Nanobody variants against a bacterial ASCH domain-containing protein

A loop tryptophan is the most distinctive residue of the site examined here, on an ASCH domain-containing protein from bacteria. An aspartate precedes it, and the helix that follows presents an arginine and a glutamate next to each other. All structures and binding outcomes described here come from computation, and none has been measured.

Target sequence: MRRMSFALTKEQVKNQSKNVTRRQGWANLKPGDLVQPVEKCMGLKKGEKQKLIGGPIRILSNRPEPVDAIRISKNECVREGFPDWTAREFIALYCATNKIKPGDTCNRIHFEYVNPL

Starting nanobody: QVQLVESGGALVQPGGSLRLSCAASGFILGDLVARWYRQAPGKEREWVAYIMYIVGLTSYEDSVKGRFTISRDDARNTVYLQMNSLKPEDTAVYYCAKSYTTRDGGYKTSWGQGTQVTVSS

This is the structural model for those sequences.
């Protein structure tokens, strides 16, 4: 089972309010795949263990799209775990973090919780 | 943990100016975005402006563009909203909000209690 880091949105995964994540480098996930959310995948110090965030998630879809396509639906920022952010704010953060442009491709990954609260 | 206090709201005549301040107290590991919202009586809270810390990007709601300016003073941990050419429709309670990283790597958003701006002749 592959592990995926949700550092910024760990609380939204814990309370299960997040069900979409946009990623670079995750094009190989397929519907039905199981993934374990974790707080931190890399940069662990010696003796520091990887913290799980609840139980596994099941992938529902994985679609390439431009980052700025998040503007199409009003609720996309809510689904991303940023309910009080605008699409412009999300795009700016995502692009700065990943060093890409708003028209560049991301993988929009929609998922469900195997053990819903 | 992080508290935001807005100030500078007042009664002004149309065409006047005000500067709102939003002072943060408490520990912030890293700022992500600061915002101003407003809520007029009987209306939904609406976004006014934001400033992104990572890239210095500012953005404004169309009805305030060219009249309002958001800025920050990192040494004082304060965000400002300079409001010029005020109109009666700018009458609202103005709220500051900040999203910031926490020690455990997540993020939080804090809201102030609001400051009243009234534009009336």
């Amino acid at each position: 089972m592959r592990r995926m880091s949700f550092a910024l949105t760990k609380e939204q995964v814990k309370n299960q309010s997040k069900n979409v994540t946009r990623r670079q480098g995750w094009a190989n996930l397929k519907p039905g795949d199981l993934v374990q959310p974790v707080e931190k995948c890399m940069g662990l110090k010696k003796g520091e263990k990887q913290k799980l965030i609840g139980g596994p998630i099941r992938i529902l879809s994985n679609r390439p799209e431009p980052v700025d396509a998040i503007r199409i639906s009003k609720n996309e920022c809510v689904r991303e775990g940023f309910p009080d952010w605008t699409a412009r704010e999300f795009i700016a953060l995502y692009c700065a973090t990943n060093k890409i442009k708003p028209g560049d491709t991301c993988n929009r990954i929609h998922f469900e919780y195997v053990n819903p609260l | 943990q992080v508290q935001l206090v807005e100030s500078g709201g007042a009664l002004v005549q149309p065409g006047g100016s005000l500067r709102l301040s939003c002072a943060a107290s408490g520990f912030i590991l890293g700022d992500l975005v600061a915002r101003w919202y407003r809520q007029a009586p009987g209306k939904e809270r609406e976004w006014v402006a934001y400033i992104m810390y990572i890239v210095g990007l500012t953005s404004y709601e169309d009805s305030v563009k060219g009249r309002f300016t958001i800025s920050r003073d990192d040494a004082r941990n304060t965000v400002y909203l300079q409001m010029n050419s005020l109109k009666p429709e700018d009458t609202a309670v103005y709220y500051c909000a900040k999203s910031y990283t926490t020690r455990d790597g997540g993020y939080k958003t804090s809201w102030g209690q609001g400051t009243q701006v009234t534009v009336s002749s």

Residues are numbered sequentially along each chain, not by an antibody scheme. In the starting model, binder L32 and V33 (CDR1) and S99 (CDR3) surround the target tryptophan, W85. Binder R35 engages target D84 and E89, while Y50, M52 and V55 of CDR2 lie along the target helix from R88 to A96. CDR3 also reaches target L8, K10, G81 and F82. Each variant carries one or more swaps in the binder and is compared with the current lead, initially the starting design.

The first variant, R35→S in CDR1, is expected to be a stronger binder. The arginine forms a salt bridge with target E89 and a hydrogen bond to the backbone of target D84. Serine makes only a hydrogen bond to E89, while binder Y50 gains contact with target A92. These contacts do not readily explain the gain, although a small residue may fit more easily among the present neighbours. This variant becomes the current lead.

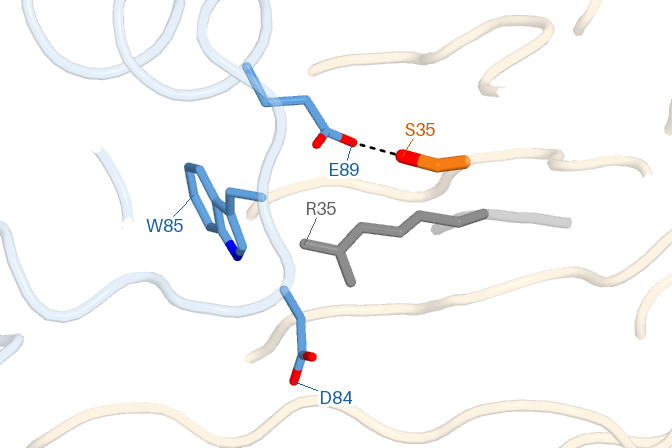
R35→S beside target D84, W85 and E89, with the old side chain in gray, the new one in orange and target residues in blue. The close-ups each come from a single predicted structure, whose polar contacts are dashed; some don't hold up in repeat predictions, and the text doesn't count them.

L57→E in CDR2 is predicted to be neutral. Leucine and glutamate both merely graze target A92, and the new charge finds no partner. Binder Y37 and W111 pick up contacts with target D84, with no evident net benefit. The swap is not kept.

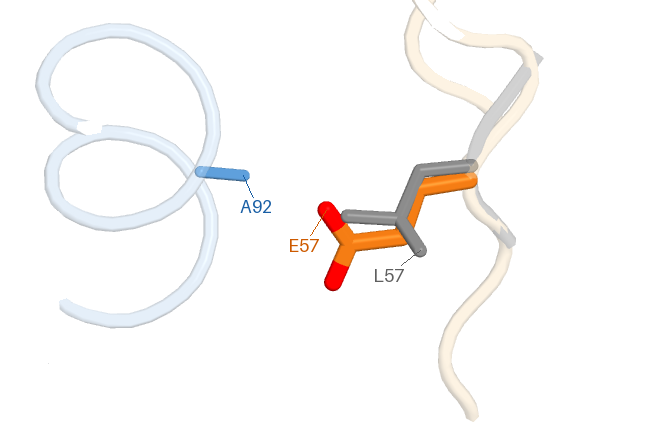
L57→E beside target A92.

When I54→V in CDR2 is combined with D104→L and G105→R in CDR3, predicted affinity decreases sharply. In the current lead, binder D104 makes a backbone hydrogen bond to target K10, and the other two positions only brush the target. The variant cannot be placed reliably. Removing an acid and adding an arginine near a target lysine may be unfavorable, but no single swap can be blamed.

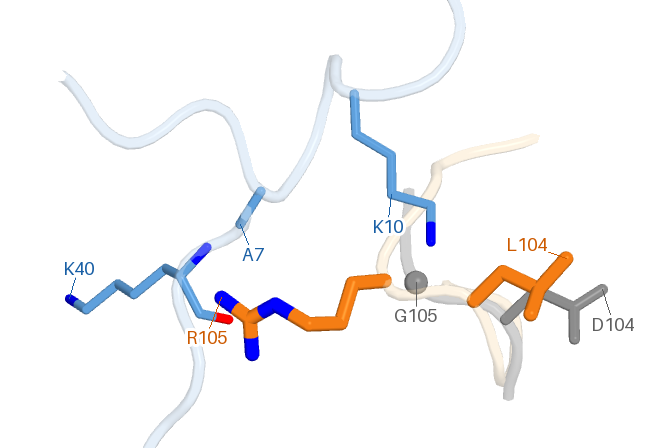
G105→R and D104→L overlaid on the earlier pose, with target A7, K10 and K40.

Y50→R in CDR2 is predicted to be strongly deleterious. The tyrosine rests against target R88, E89 and A92, and with arginine in its place no dependable binding mode emerges. A plausible reading is that the swap gives up aromatic packing and brings an uncompensated positive charge toward target R88.

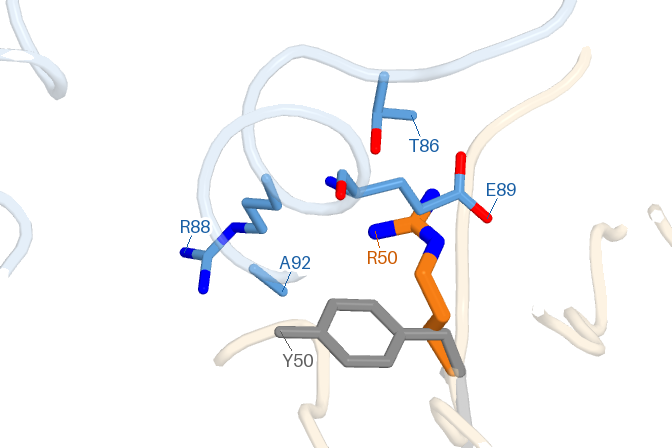
Y50→R overlaid on the earlier pose, with target T86, R88, E89 and A92.

The variant carrying V33→G, T58→I and G106→S, one swap in each CDR, is expected to be a much weaker binder. Beforehand, binder V33 contacts target W85 and E89, binder G106 pairs its backbone with that of target A7, and binder T58 has no stable partner. Afterward the arrangement of the complex is uncertain. Glycine at 33 removes nonpolar surface and serine at 106 may restrict the loop, but their effects are not separated.

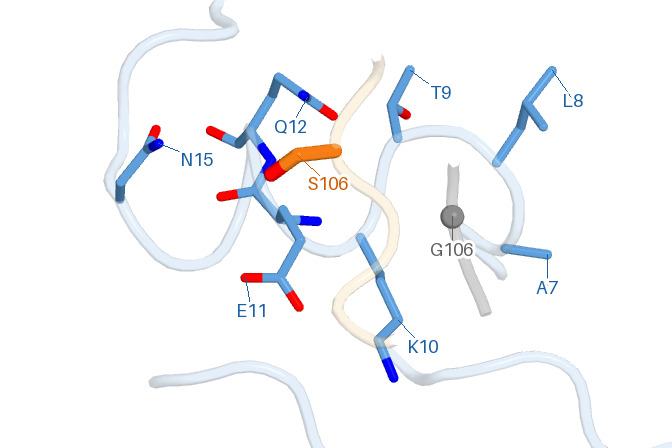
G106→S overlaid on the earlier pose, with target A7 through Q12 and N15.

Predicted affinity decreases greatly with G30→D and S35→R in CDR1 plus S99→V in CDR3. Binder G30 makes no lasting contact, whereas S35 hydrogen-bonds to target E89 and S99 both touches and hydrogen-bonds to target W85. The variant has no trustworthy placement. Valine lacks the serine hydroxyl, and arginine at 35 undoes the earlier gain, so both may contribute.

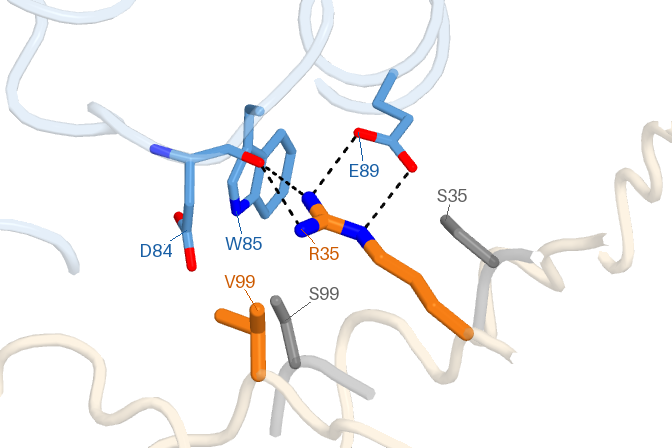
S35→R and S99→V with target D84, W85 and E89.

Together, I54→N in CDR2 and T101→W and T109→R in CDR3 are predicted to be highly deleterious. All three original residues make only glancing contacts: I54 with target A96 and T97, T101 with target L8, and T109 with target D84 and W85. The variant's position on the target is unresolved, and such light contacts do not explain the loss. There may be too little room for two bulky replacements.

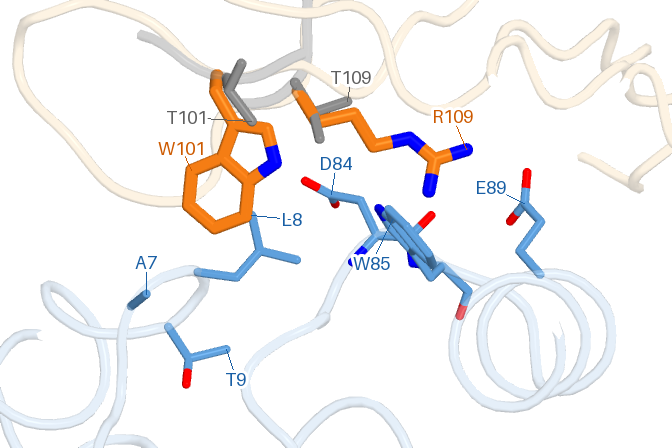
T109→R and T101→W overlaid on the earlier pose, with target A7, L8, T9, D84, W85 and E89.

With Y50→N, V55→A and L57→H, all in CDR2, predicted affinity decreases steeply. The original side chains face the target helix, with Y50 spanning target R88, E89 and A92, V55 meeting target A96, and L57 skimming target A92. No reliable complex is obtained. Shrinking positions 50 and 55 probably strips packing from the helix, though the share of each swap is unknown.

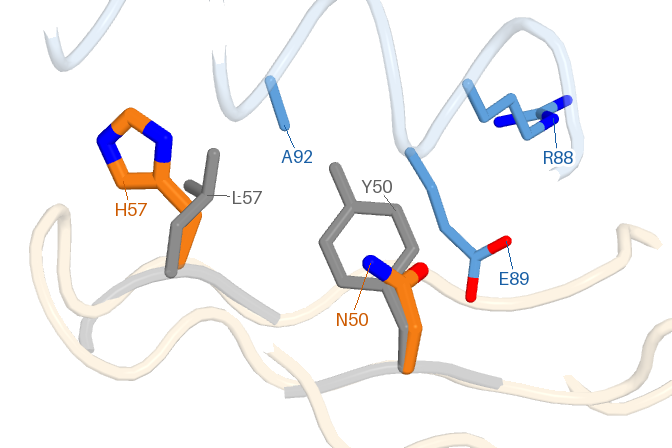
Y50→N and L57→H overlaid on the earlier pose, with target R88, E89 and A92.

Y50→W and L57→R in CDR2, with G106→M in CDR3, give a variant expected to be a far weaker binder. Its placement is too uncertain to show whether the helix contacts of binder position 50, or the backbone bond from 106 to target A7, survive. The larger ring, a positive charge near target R88 and the loss of a flexible glycine are all possible causes.

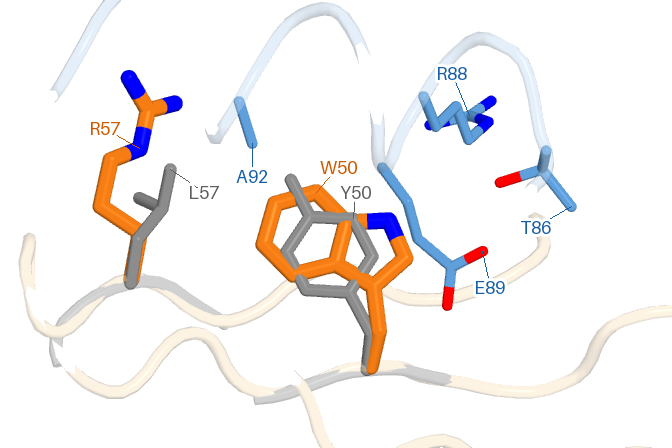
Y50→W and L57→R overlaid on the earlier pose, with target T86, R88, E89 and A92.

The single swap Y107→I in CDR3 is predicted to be severely deleterious. The tyrosine links two segments of the target, pairing backbones with L8, lying against L8 and F82, and hydrogen-bonding to the backbone of G81. Isoleucine yields no well-defined complex, probably because a shorter, branched side chain supplies neither the ring nor the hydroxyl. The current lead still carries only R35→S.

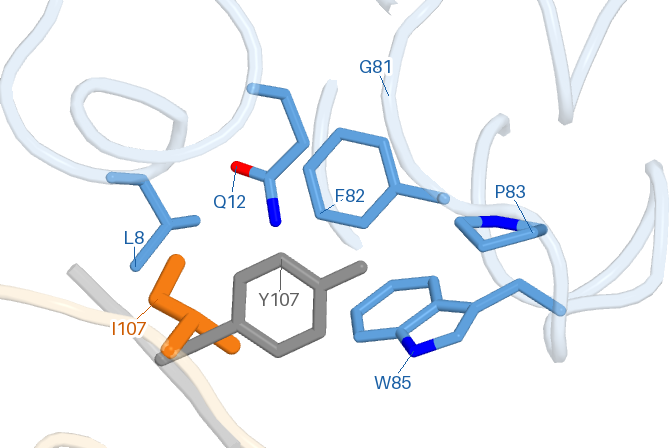
Y107→I overlaid on the earlier pose, with target L8, Q12, G81, F82, P83 and W85.

With V33→L in CDR1, predicted affinity increases. Both side chains sit against target W85 and E89, so the partners do not change. The longer leucine may fill the space beside the indole ring more completely. This variant becomes the current lead, carrying L33 and S35.

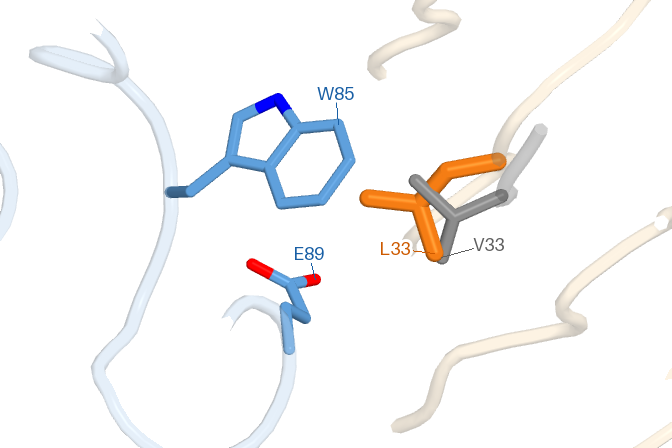
V33→L beside target W85 and E89.

On this background, S35→R is predicted to be deleterious. Arginine replaces the serine's hydrogen bond to target E89 with a salt bridge and again reaches the backbone of target D84, but binder W47 loses contact with target T86. The result agrees with the first variant and suggests that accommodating arginine here costs more than its polar contacts return.

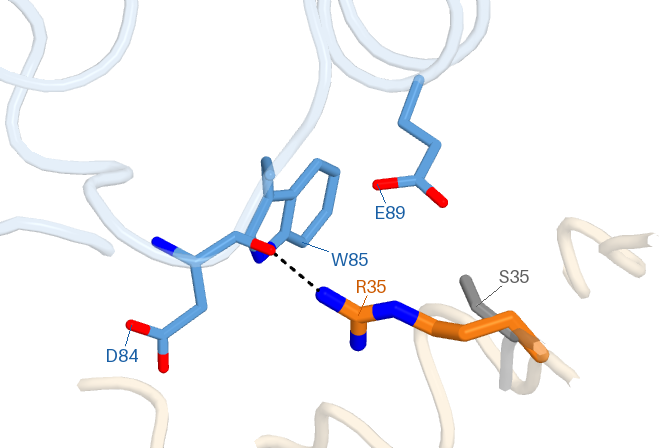
S35→R beside target D84, W85 and E89.

Y50→R, now in the presence of L33, is again expected to give a much weaker binder. The arginine gives up the tyrosine's packing on the target helix, forms salt bridges with target D84 and E89, and leans on target W85. The nanobody shifts. Its M52 and V55 gain contacts, but its L33 and S35 lose target E89 and its Y37 loses target T86. The new salt bridges appear to come at the expense of the existing fit.

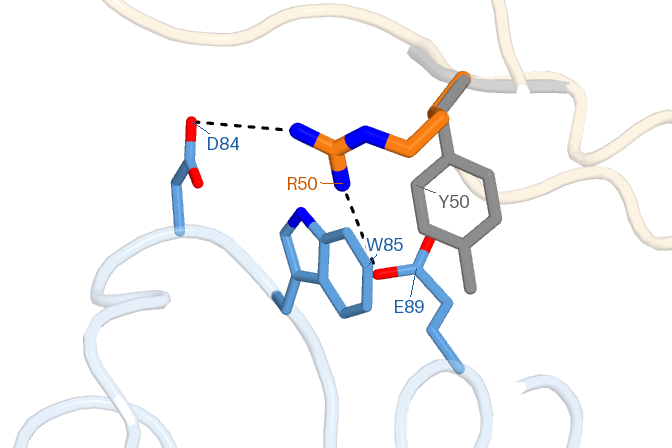
Y50→R with target D84, W85 and E89, the old binder overlaid on the new pose.

For T109→H in CDR3, predicted affinity decreases markedly. In the current lead, the threonine sits against target D84. The variant adopts a different binding mode, in which the histidine only brushes target T105. This suggests that the original arrangement has little space at binder position 109, which would also fit the earlier variant containing T109→R.

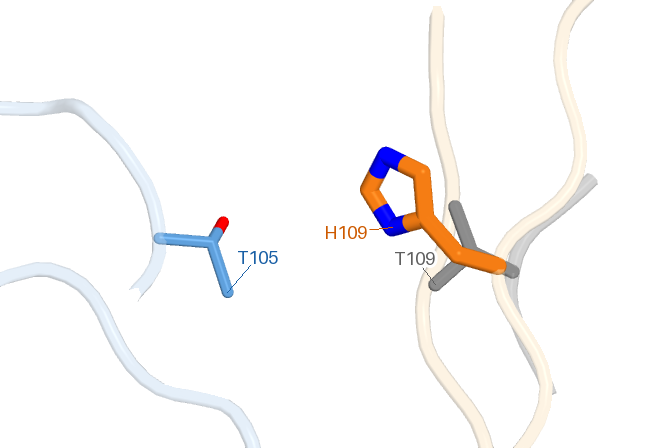
T109→H with target T105, the old binder overlaid on the new pose.

The combination of S35→R, Y50→R and L57→E is predicted to be beneficial. Binder R35 trades the serine's hydrogen bond for a salt bridge to target E89 and a bond to the backbone of target D84. Binder R50 lies against E89 and also forms a salt bridge with it, but comes close to the like charge of target R88. Binder E57, where leucine hardly reached the target, now pairs with R88. Elsewhere, binder L32 moves from target L8 to W85, binder M52 and V55 gain contacts on the helix, and binder Y37 loses target T86 and E89.

Each arginine swap alone is predicted to be deleterious on this same background, and L57→E alone is predicted to be neutral on an earlier one. The swaps therefore seem to cooperate, perhaps because E57 offsets the repulsion between binder R50 and target R88. No pair is tested separately, so the gain belongs to the set. All three are carried into the current lead.

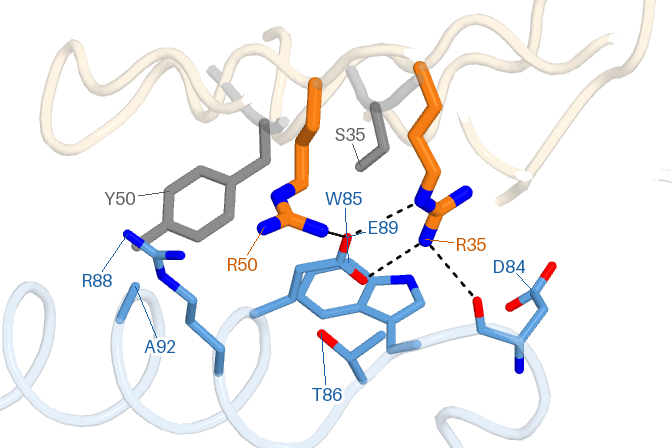
Y50→R and S35→R with target D84, W85, T86, R88, E89 and A92.

L33→V leaves predicted affinity essentially unchanged. Valine still contacts target W85 and E89, although binder R35 loses its bond to the backbone of target D84 and binder V55 loses target A92. The earlier advantage of leucine thus appears to depend on its surroundings. The current lead keeps L33.

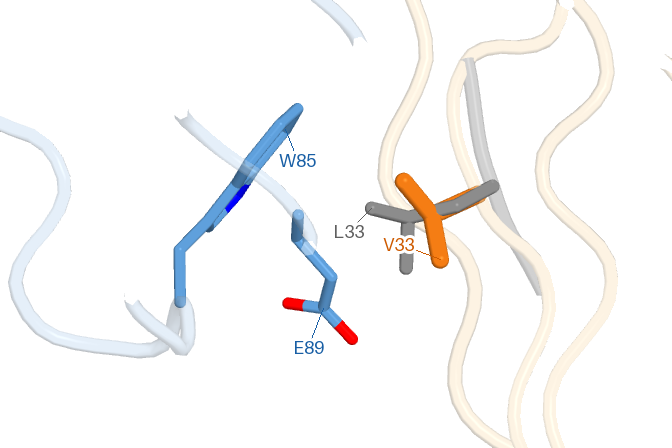
L33→V beside target W85 and E89.

The best design overall differs from the start by V33→L, Y50→R and L57→E, with position 35 returned to arginine. It is expected to be a much stronger binder than the starting nanobody, and its interface is modelled with confidence.

Final nanobody: QVQLVESGGALVQPGGSLRLSCAASGFILGDLLARWYRQAPGKEREWVARIMYIVGETSYEDSVKGRFTISRDDARNTVYLQMNSLKPEDTAVYYCAKSYTTRDGGYKTSWGQGTQVTVSS

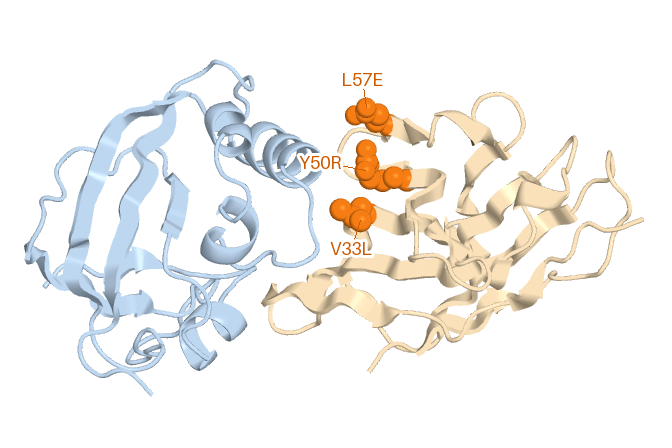
The whole final complex, with the target in pale blue, the binder in pale orange and the side chains that differ from the start as orange spheres.

The predictions favor a binder that encloses target W85 with aliphatic side chains at positions 32 and 33 and a small hydrogen-bonding serine at 99. Either leucine or valine serves at 33 in the final setting. They also favor tyrosine at 107, bridging target L8, G81 and F82, and the best design covers target A92 and L93 with nonpolar residues at 52, 54 and 55. Against target D84, R88 and E89, binder S35 with Y50 is a workable arrangement, but the preferred one is R35, R50 and E57 as a set, which gives both charges on the target helix a partner.

The predictions disfavor introducing either arginine alone, replacing Y107 with isoleucine, and placing a bulky residue at 109. More tentatively, because the evidence comes from combined swaps, they argue against removing the side chain at 33 or disturbing binder S99 and the D104 to G106 stretch of CDR3. An added salt bridge is not enough to raise predicted affinity at this site, and each new charge is best judged together with its neighbours.